Fitting an antibody Fv to a Beggiatoa transcriptional regulator

This site posed a problem of mixed chemistry: across short helices and their connecting loops, greasy phenylalanines lay among acidic, basic and amide side chains. A binder had to cover the former without burying the latter unpartnered. The target was a putative transcriptional regulator with C-terminal CBS domains from Beggiatoa, possibly just one domain of it. All structures and outcomes here came from a computational model, so they are plausible predictions that no experiment has checked.

Target sequence: MHIYRLKLISMMSIQIDIGRRIRQIRKEKGLTQTDLANALGFDRSFLSKIEAGTSDVTSSTLYEIAKYLDISVASLYGEEPSPPLERETKRLSELLETLSPEEIAIIKKVMYAFADSNKFRHKTVS

Starting Fv: VH: QVQLQQSGPELVRPGVSVKISCKGSGYTFTSNSMHWVKQSHAESLEWIGVINLDGSYTNYNQKFKDKATMTVDISSSTAYLELARLTSEDSAIYYCARRAKGVPGFLYWGQGTLVTVSS VL: DIVMTQTPKFLLVSAGDKVTITCKASQSISKYLTWYQQKPGQSPKLLIYYASTRLAGVPDRFTGSGYGTDFTFTISTVQAEDLAVYFCQQNDNSPLTFGGGTKVEIK

In silico complex, binder last:
């Protein structure tokens, strides 16, 4: 039946999106797969399959992951309004509105210097 | 606190199968898995695989893929190891083992189940 | 598979001696090494995890060190009750693998 195939594809897409978000947040927090698996008592291969979207994930497992990563379960399903960087950028914009043009110019120079530096391009967590 | 109780020793002839049980008690955290380890002699430990007690995941050591079958009874948190087509090389002590959150490695071990395959 | 090469295979020592056991991994396992003690007739007992972190209740004479591929386990002053087989285990990558064991006997 055509509708059952569409539901299956949608469920597979949700699992893939959940896995990508877990991986993203894990890396943002500087954790290896082994570190996160050890903290949760998981086999690392299980966590690897969760992040790849190739393993079924129970709601209790998702709750444990979200709790450890200090995020809501809803954010794993993509129900959060924006990524953390986007929210932080908004907060920074609000702060910048309180600063003088001279202070903003200094901050911009520092930010661009960091953006051009090789140091931050090698800060990828595996 | 955490206790893993295994079924008793087995003495069998070649060619049959055996099924070993491991029942856990005394743990409270939901992400439960059970590992199985074979000890052929005092200085030989081999990891057989891992099974999640909620039935969601299994992972076998390729060496044991055709020998061992891990299953779980979800309602009782009891894990099983079935060994098929036994030979003298399968004679060993078989352990179930668990991890604790935050402590890598196997913190909790069953008492072991001796399987002896006689000719 | 990550091969764990454990040496020596056997040590005959006197009480009070220092015991040193090494474990080499065939590829980097970072800090993800565990040491076990197995006394005769008993199940393995976890002593040290993350290469150097002693489990609570494990005596100070047991220490571990290392990172990457080369790991060391030491009993600073061996006692009679330390008669056992000692195993390393990597828990970084599947399949999980053990060293070949070191049997420690006391004269």
């Amino acid at each position: 039946m055509h509708i059952y195939r569409l539901k299956l594809i949608s469920m597979m897409s949700i699992q893939i999106d959940i896995g990508r978000r877990i991986r993203q947040i894990r890396k943002e927090k500087g954790l290896t797969q082994t570190d996160l698996a050890n903290a949760l008592g998981f086999d690392r291969s299980f966590l690897s399959k969760i992040e790849a979207g190739t393993s079924d994930v129970t709601s209790s497992t998702l709750y444990e992951i979200a709790k450890y990563l200090d995020i809501s379960v809803a954010s794993l399903y993509g129900e959060e309004p924006s990524p953390p960087l986007e929210r932080e950028t908004k907060r920074l914009s609000e702060l910048l509105e309180t600063l003088s043009p001279e202070e903003i110019a200094i901050i911009k120079k520092v930010m661009y210097a960091f953006a051009d530096s090789n140091k931050f391009r090698h800060k990828t967590v595996s | 606190q955490v206790q893993l109780q295994q079924s008793g020793p087995e003495l069998v002839r070649p060619g049959v199968s055996v099924k070993i049980s491991c029942k856990g008690s005394g743990y409270t955290f939901t992400s439960n898995s059970m590992h199985w380890v074979k000890q052929s002699h005092a200085e030989s430990l081999e990891w057989i695989g891992v099974i999640n007690l909620d039935g969601s995941y299994t992972n076998y050591n390729q060496k044991f893929k055709d020998k061992a079958t891990m299953t779980v009874d979800i309602s009782s948190s009891t894990a099983y190891l079935e060994l098929a087509r036994l030979t003298s090389e399968d004679s060993a002590i078989y352990y179930c083992a668990r991890r604790a959150k935050g402590v890598p490695g196997f913190l909790y071990w069953g008492q072991g189940t001796l399987v002896t395959v006689s000719s | 598979d990550i091969v764990m090469t454990q040496t020596p295979k056997f040590l005959l020592v006197s009480a009070g001696d220092k015991v040193t056991i090494t474990c080499k991994a065939s590829q980097s396992i970072s800090k993800y090494l565990t040491w076990y003690q197995q006394k005769p007739g008993q199940s393995p007992k976890l002593l040290i995890y993350y290469a150097s972190t002693r489990l609570a209740g494990v005596p100070d004479r047991f220490t571990g060190s290392g990172y990457g591929t080369d790991f060391t386990f030491t009993i600073s002053t061996v006692q009679a009750e330390d008669l056992a087989v000692y195993f390393c285990q990597q828990n970084d990558n599947s399949p999980l693998t053990f060293g070949g064991g070191t049997k420690v006997e006391i004269k």

H: and L: mark the antibody's heavy and light chains, each numbered sequentially, and unprefixed residues belong to the target. Each mutant was made from, and compared with, the current lead, initially the starting Fv.

H:Asn52Ser, in CDR-H2, gave a predicted loss. The asparagine had only grazed Phe46, and with serine the model could not place the antibody reliably. A shorter polar side chain presumably offered that ring even less, though so faint a contact hardly explained the effect.

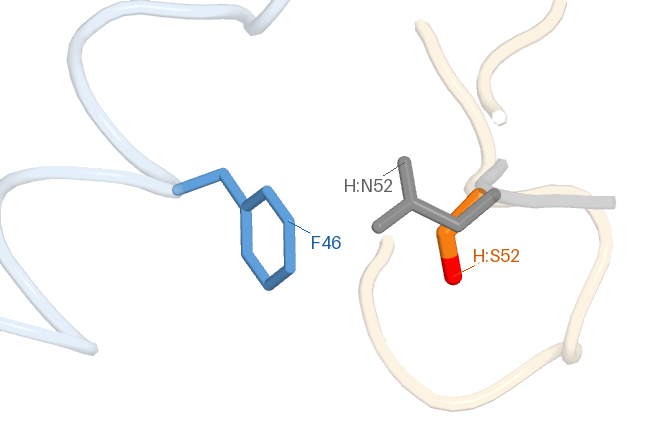
H:Asn52Ser near Phe46, with the old side chain gray, the new one orange and the target blue. Only one of the repeated predictions is pictured each time, with dashes for its possible hydrogen bonds; a bond that most other predictions lack is treated as absent in the text.

Combining H:Ser31Asn, L:Tyr50Phe and L:Asn93Arg produced a large predicted loss and no trustworthy complex. H:Ser31 had rested on Phe42, L:Tyr50 had hydrogen-bonded to Asn38, and L:Asn93 to Arg44. Removing the tyrosine hydroxyl or bringing arginine near arginine could each have hurt.

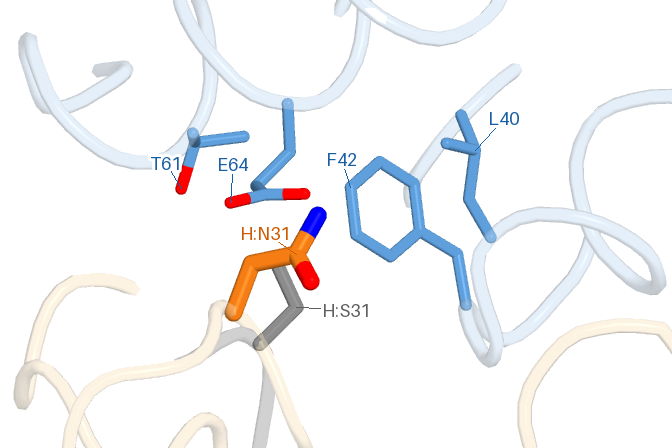
H:Ser31Asn with Leu40, Phe42, Thr61 and Glu64.

For H:Ser31Arg, H:Arg99His and L:Tyr32Asp, the predicted loss was large, and the binding mode was uncertain. H:Arg99 in CDR-H3 had hydrogen-bonded to Asn38 and the Phe42 backbone, and L:Tyr32 in CDR-L1 to Thr32 and Asp35. Histidine may have lacked the reach, while aspartate risked repelling Asp35.

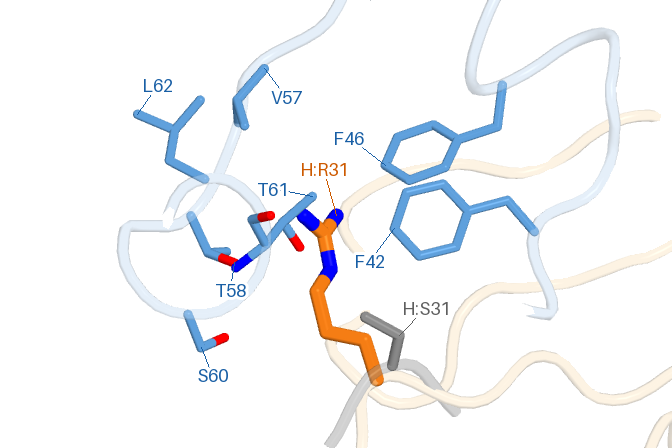
H:Ser31Arg overlaid on the earlier pose, with Phe42, Phe46, Ser60 and Thr61.

H:Arg99Ser with L:Asn91Gly brought a large predicted loss. No dependable pose emerged. L:Asn91 had only brushed Thr34 and Asn38, so the likelier cause was serine being too short to replace the arginine's hydrogen bonds, although glycine could also have loosened CDR-L3.

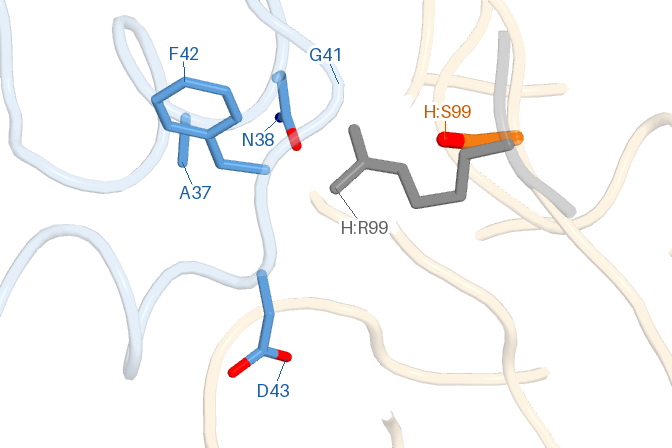
H:Arg99Ser overlaid on the earlier pose, with Asn38, Gly41 and Phe42.

L:Ser94His, in CDR-L3, came out as a predicted loss. Where serine had skimmed Ser45, histidine hydrogen-bonded to it and pressed against Asp43. H:His35 gained a bond to Asp43, while H:Tyr57 switched its bond from Asp43 to Ser45. The added contacts perhaps did not repay that rearrangement.

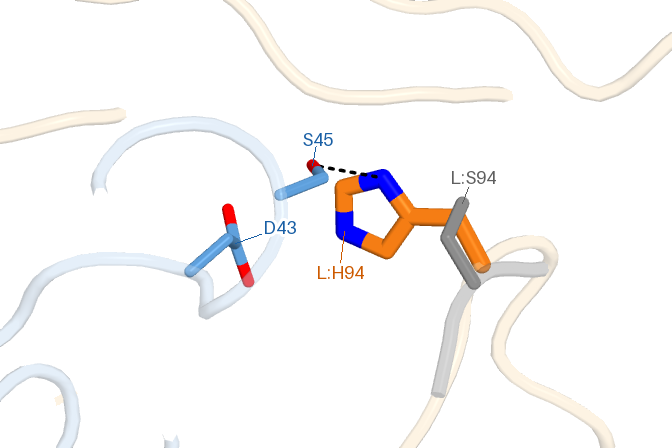
L:Ser94His with Asp43 and Ser45.

H:Pro104Gly with L:Asp92Thr yielded a predicted gain and became the current lead. Glycine gave up the proline's packing on Asn38, which L:Tyr32 now touched. Threonine packed on Thr34 in place of the aspartate's hydrogen bonds to Thr34 and, through its backbone, Arg44. H:Asn59 gained a bond to Asp43, but H:Gly102 and L:Tyr50 lost theirs to Asn38. Shedding an acid near Asp35 may have helped, though the contacts gave no clear explanation.

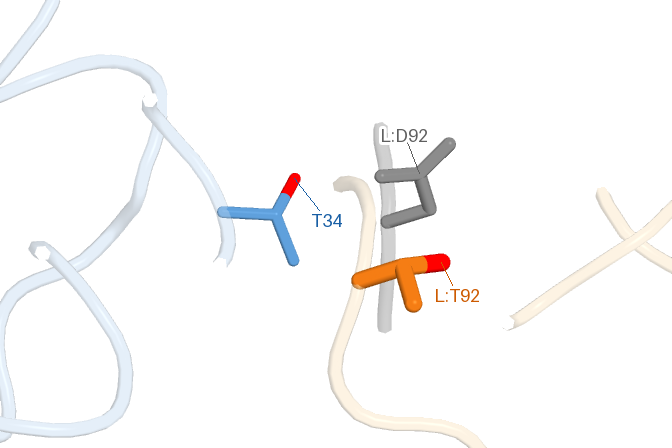
L:Asp92Thr with Thr34.

A mutant carrying H:Ser31Asn, H:Tyr57Val and H:Asn59Arg showed a large predicted loss, with no credible docking. H:Tyr57 in CDR-H2 had lain across Asp43, Ser45, Phe46 and Lys49, hydrogen-bonding to Asp43 and the Phe46 backbone. Valine had neither that span nor a hydroxyl, making it a suspect, but the H:Asn59 bond to Asp43 was also at stake.

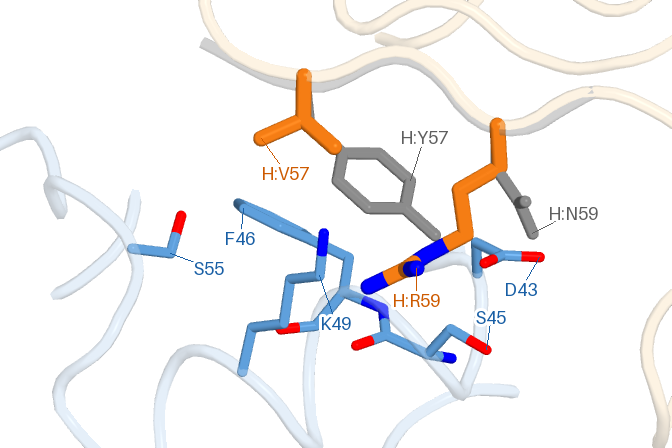
H:Tyr57Val and H:Asn59Arg overlaid on the earlier pose, with Asp43, Ser45, Phe46 and Lys49.

With H:Ser31Val, H:Ser33Phe and H:Arg99Gln came a predicted gain, and all were carried forward. Both CDR-H1 serines had been making only glancing contact. Now valine packed on Phe42, Ser60 and Glu64, and phenylalanine on Phe42, Asp43 and Phe46, plausibly sheltering the target's rings from water. Glutamine kept the hydrogen bond to Asn38 but not the one to the Phe42 backbone. H:Gly102 regained its Asn38 bond, and L:Lys31 formed a salt bridge with Asp35.

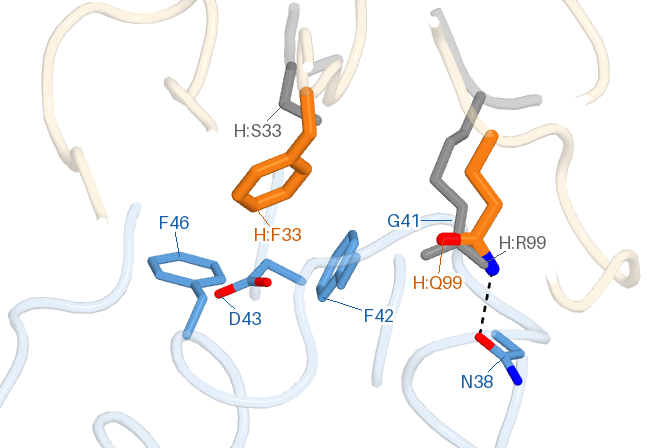
H:Arg99Gln and H:Ser33Phe with Asn38, Phe42, Asp43 and Phe46.

The reversions H:Phe33Ser and H:Gln99Arg led to a predicted loss. Arginine still hydrogen-bonded to Asn38, but serine merely grazed Gly41 and abandoned Phe42 and Phe46. Since H:Val31 remained, the reverted pair evidently mattered, probably through the aromatic packing, though the two were not separated.

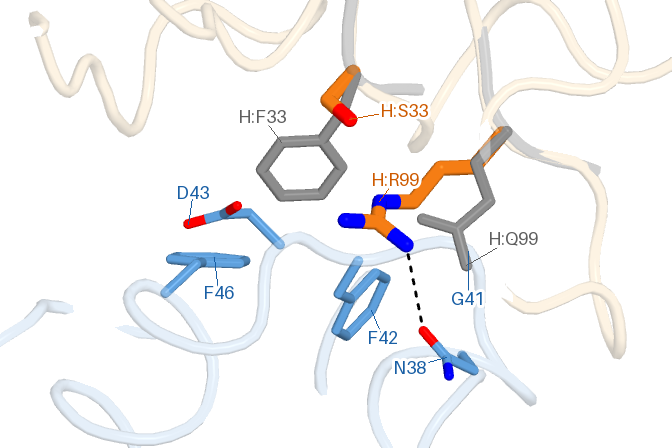
H:Gln99Arg and H:Phe33Ser with Asn38, Gly41, Phe42 and Phe46.

H:Val31Ile plus H:Lys101Phe caused a large predicted loss. H:Lys101 in CDR-H3 had laid its carbon chain on Leu40 and formed a salt bridge with Glu64, whereas phenylalanine kept only the packing. Isoleucine retained Phe42 but left Ser60 and Glu64. The H:Gln99 and H:Gly102 bonds to Asn38 and the L:Lys31 salt bridge also vanished, suggesting a wider disturbance.

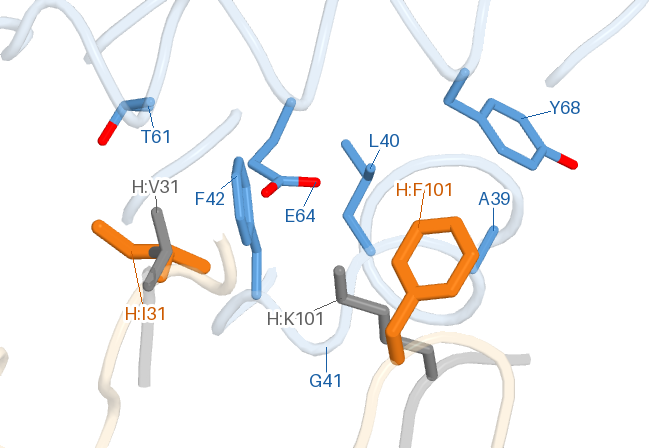
H:Val31Ile and H:Lys101Phe with Leu40, Phe42 and Glu64.

Pairing H:Val31Phe with H:Lys101Tyr resulted in a predicted loss. The phenylalanine held no consistent contact, perhaps being too bulky for the valine's niche. Tyrosine spread over Ala39, Leu40 and Tyr68, but it could not pair charges with Glu64.

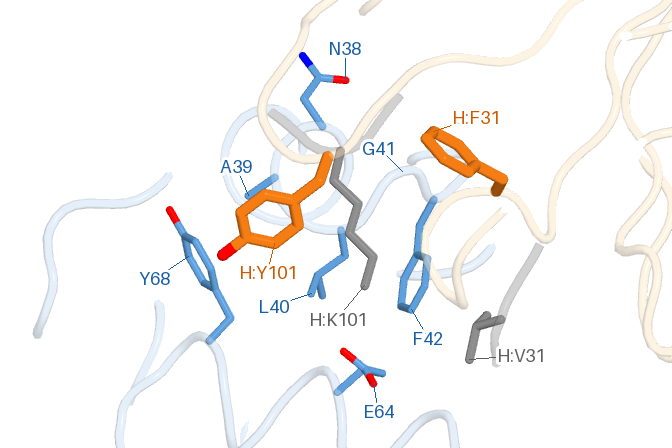
H:Lys101Tyr and H:Val31Phe with Ala39, Leu40, Phe42, Glu64 and Tyr68.

H:Asn52Leu delivered a predicted gain and took over as the current lead. Leucine packed on Phe46, which asparagine had scarcely reached, and H:Gln99 settled against Gly41. Read alongside the earlier serine mutant, this suggested that the position wanted a nonpolar side chain long enough to meet the ring.

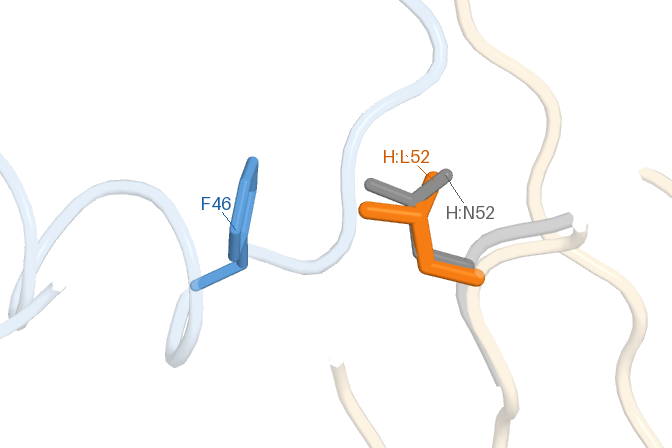
H:Asn52Leu with Phe46.

Together, H:Tyr57Glu, H:Gly102Ser and L:Tyr32Thr registered a large predicted loss and left the pose unresolved. Glutamate would have put negative charge beside Asp43, and threonine was probably too short for the tyrosine's bonds to Thr32 and Asp35. Serine may have crowded the spot where H:Gly102 bonded backbone to backbone with Asn38 and Ala39.

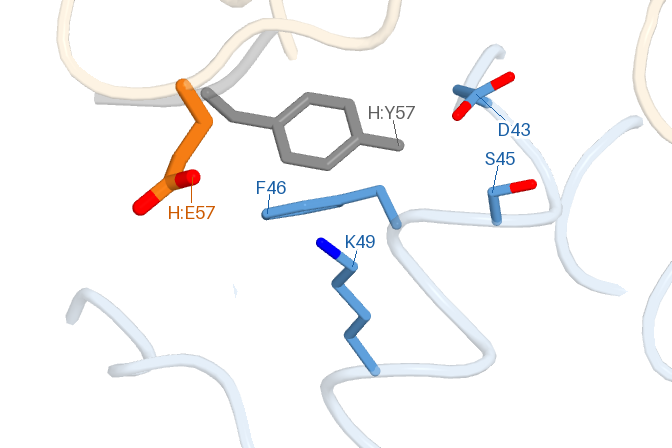
H:Tyr57Glu overlaid on the earlier pose, with Asp43, Phe46 and Lys49.

The outcome of H:Phe33Met with H:Lys101Gln was a large predicted loss. Methionine still touched Phe42 and Phe46 but not Asp43, and glutamine kept Leu40 while reducing the Glu64 salt bridge to a hydrogen bond. The H:Gln99 bond to Asn38 and the L:Lys31 salt bridge disappeared too. Ring shape, positive charge or both apparently mattered.

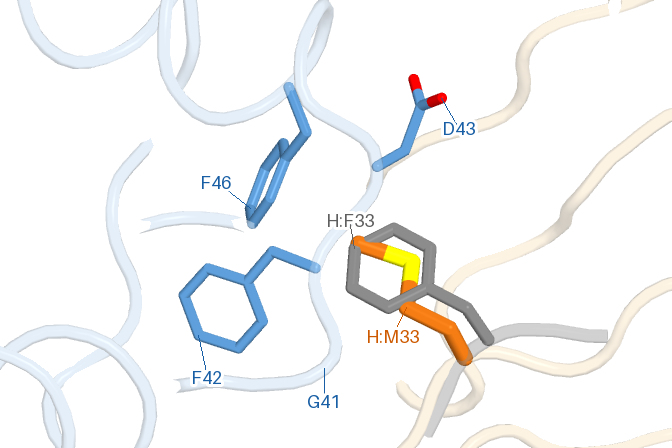
H:Phe33Met with Phe42, Asp43 and Phe46.

H:Val50Leu with H:Tyr57Gly suffered a large predicted loss, and the model found no convincing arrangement. Both original residues had packed on Asp43. Glycine removed the tyrosine's whole side chain, which a slightly longer neighbor was unlikely to make up for.

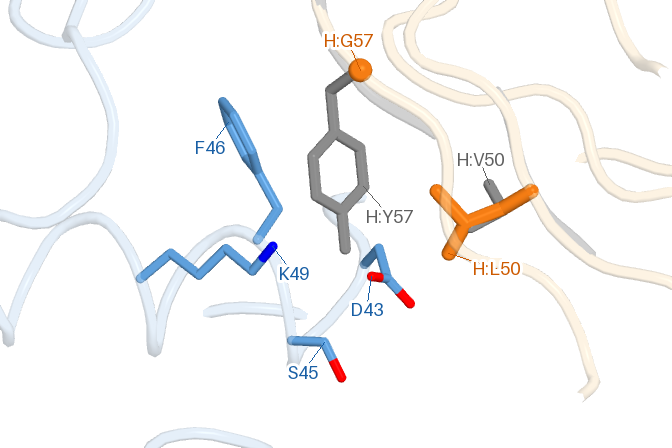
H:Tyr57Gly and H:Val50Leu overlaid on the earlier pose, with Asp43, Phe46 and Lys49.

L:Asn93Asp left the prediction essentially unchanged and was not kept. The asparagine no longer had a stable contact, and aspartate only skirted Arg44 without forming a salt bridge. A new H:Thr30 hydrogen bond to Glu64 made no evident difference.

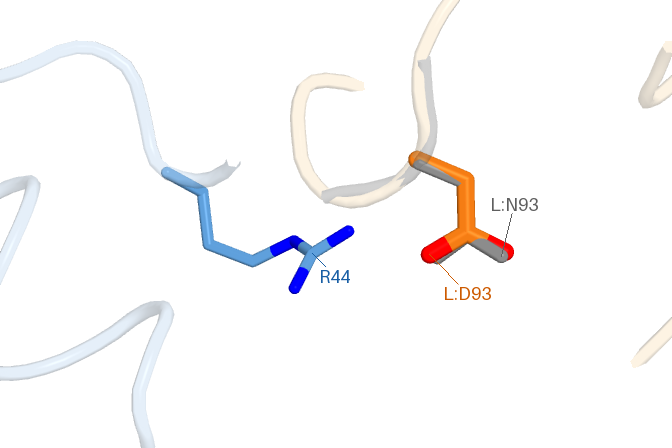
L:Asn93Asp with Arg44.

The best design overall carried H:Ser31Val, H:Ser33Phe, H:Asn52Leu, H:Arg99Gln, H:Pro104Gly and L:Asp92Thr. It showed a large predicted gain over the start, with a confidently modelled interface.

Final Fv: VH: QVQLQQSGPELVRPGVSVKISCKGSGYTFTVNFMHWVKQSHAESLEWIGVILLDGSYTNYNQKFKDKATMTVDISSSTAYLELARLTSEDSAIYYCARQAKGVGGFLYWGQGTLVTVSS VL: DIVMTQTPKFLLVSAGDKVTITCKASQSISKYLTWYQQKPGQSPKLLIYYASTRLAGVPDRFTGSGYGTDFTFTISTVQAEDLAVYFCQQNTNSPLTFGGGTKVEIK

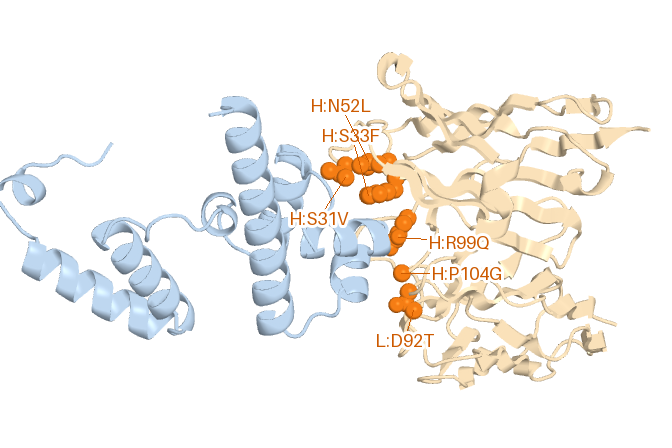
The whole final complex, with the target pale blue, the antibody pale orange and the substituted side chains as orange spheres.

For this target, the predictions favored nonpolar cover over Phe42 and Phe46: a compact valine at H:31, an aromatic ring at H:33 and leucine at H:52. Around that patch they favored matched polar partners, namely H:Tyr57 for Asp43, H:Gln99 and L:Tyr50 for Asn38, and L:Tyr32 for Thr32 and Asp35. Lysines at H:101 and L:31 answered Glu64 and Asp35, H:Gly102 lay close against the target backbone, and L:Thr92 fitted Thr34.

The predictions disfavored replacing H:Tyr57, L:Tyr32 or H:Lys101, putting very short side chains at H:99, and going larger than valine at H:31, although those substitutions were only ever tested in combination. The clearest individual warnings were against serine at H:52 and histidine at L:94, the latter showing that extra contacts need not improve predicted binding.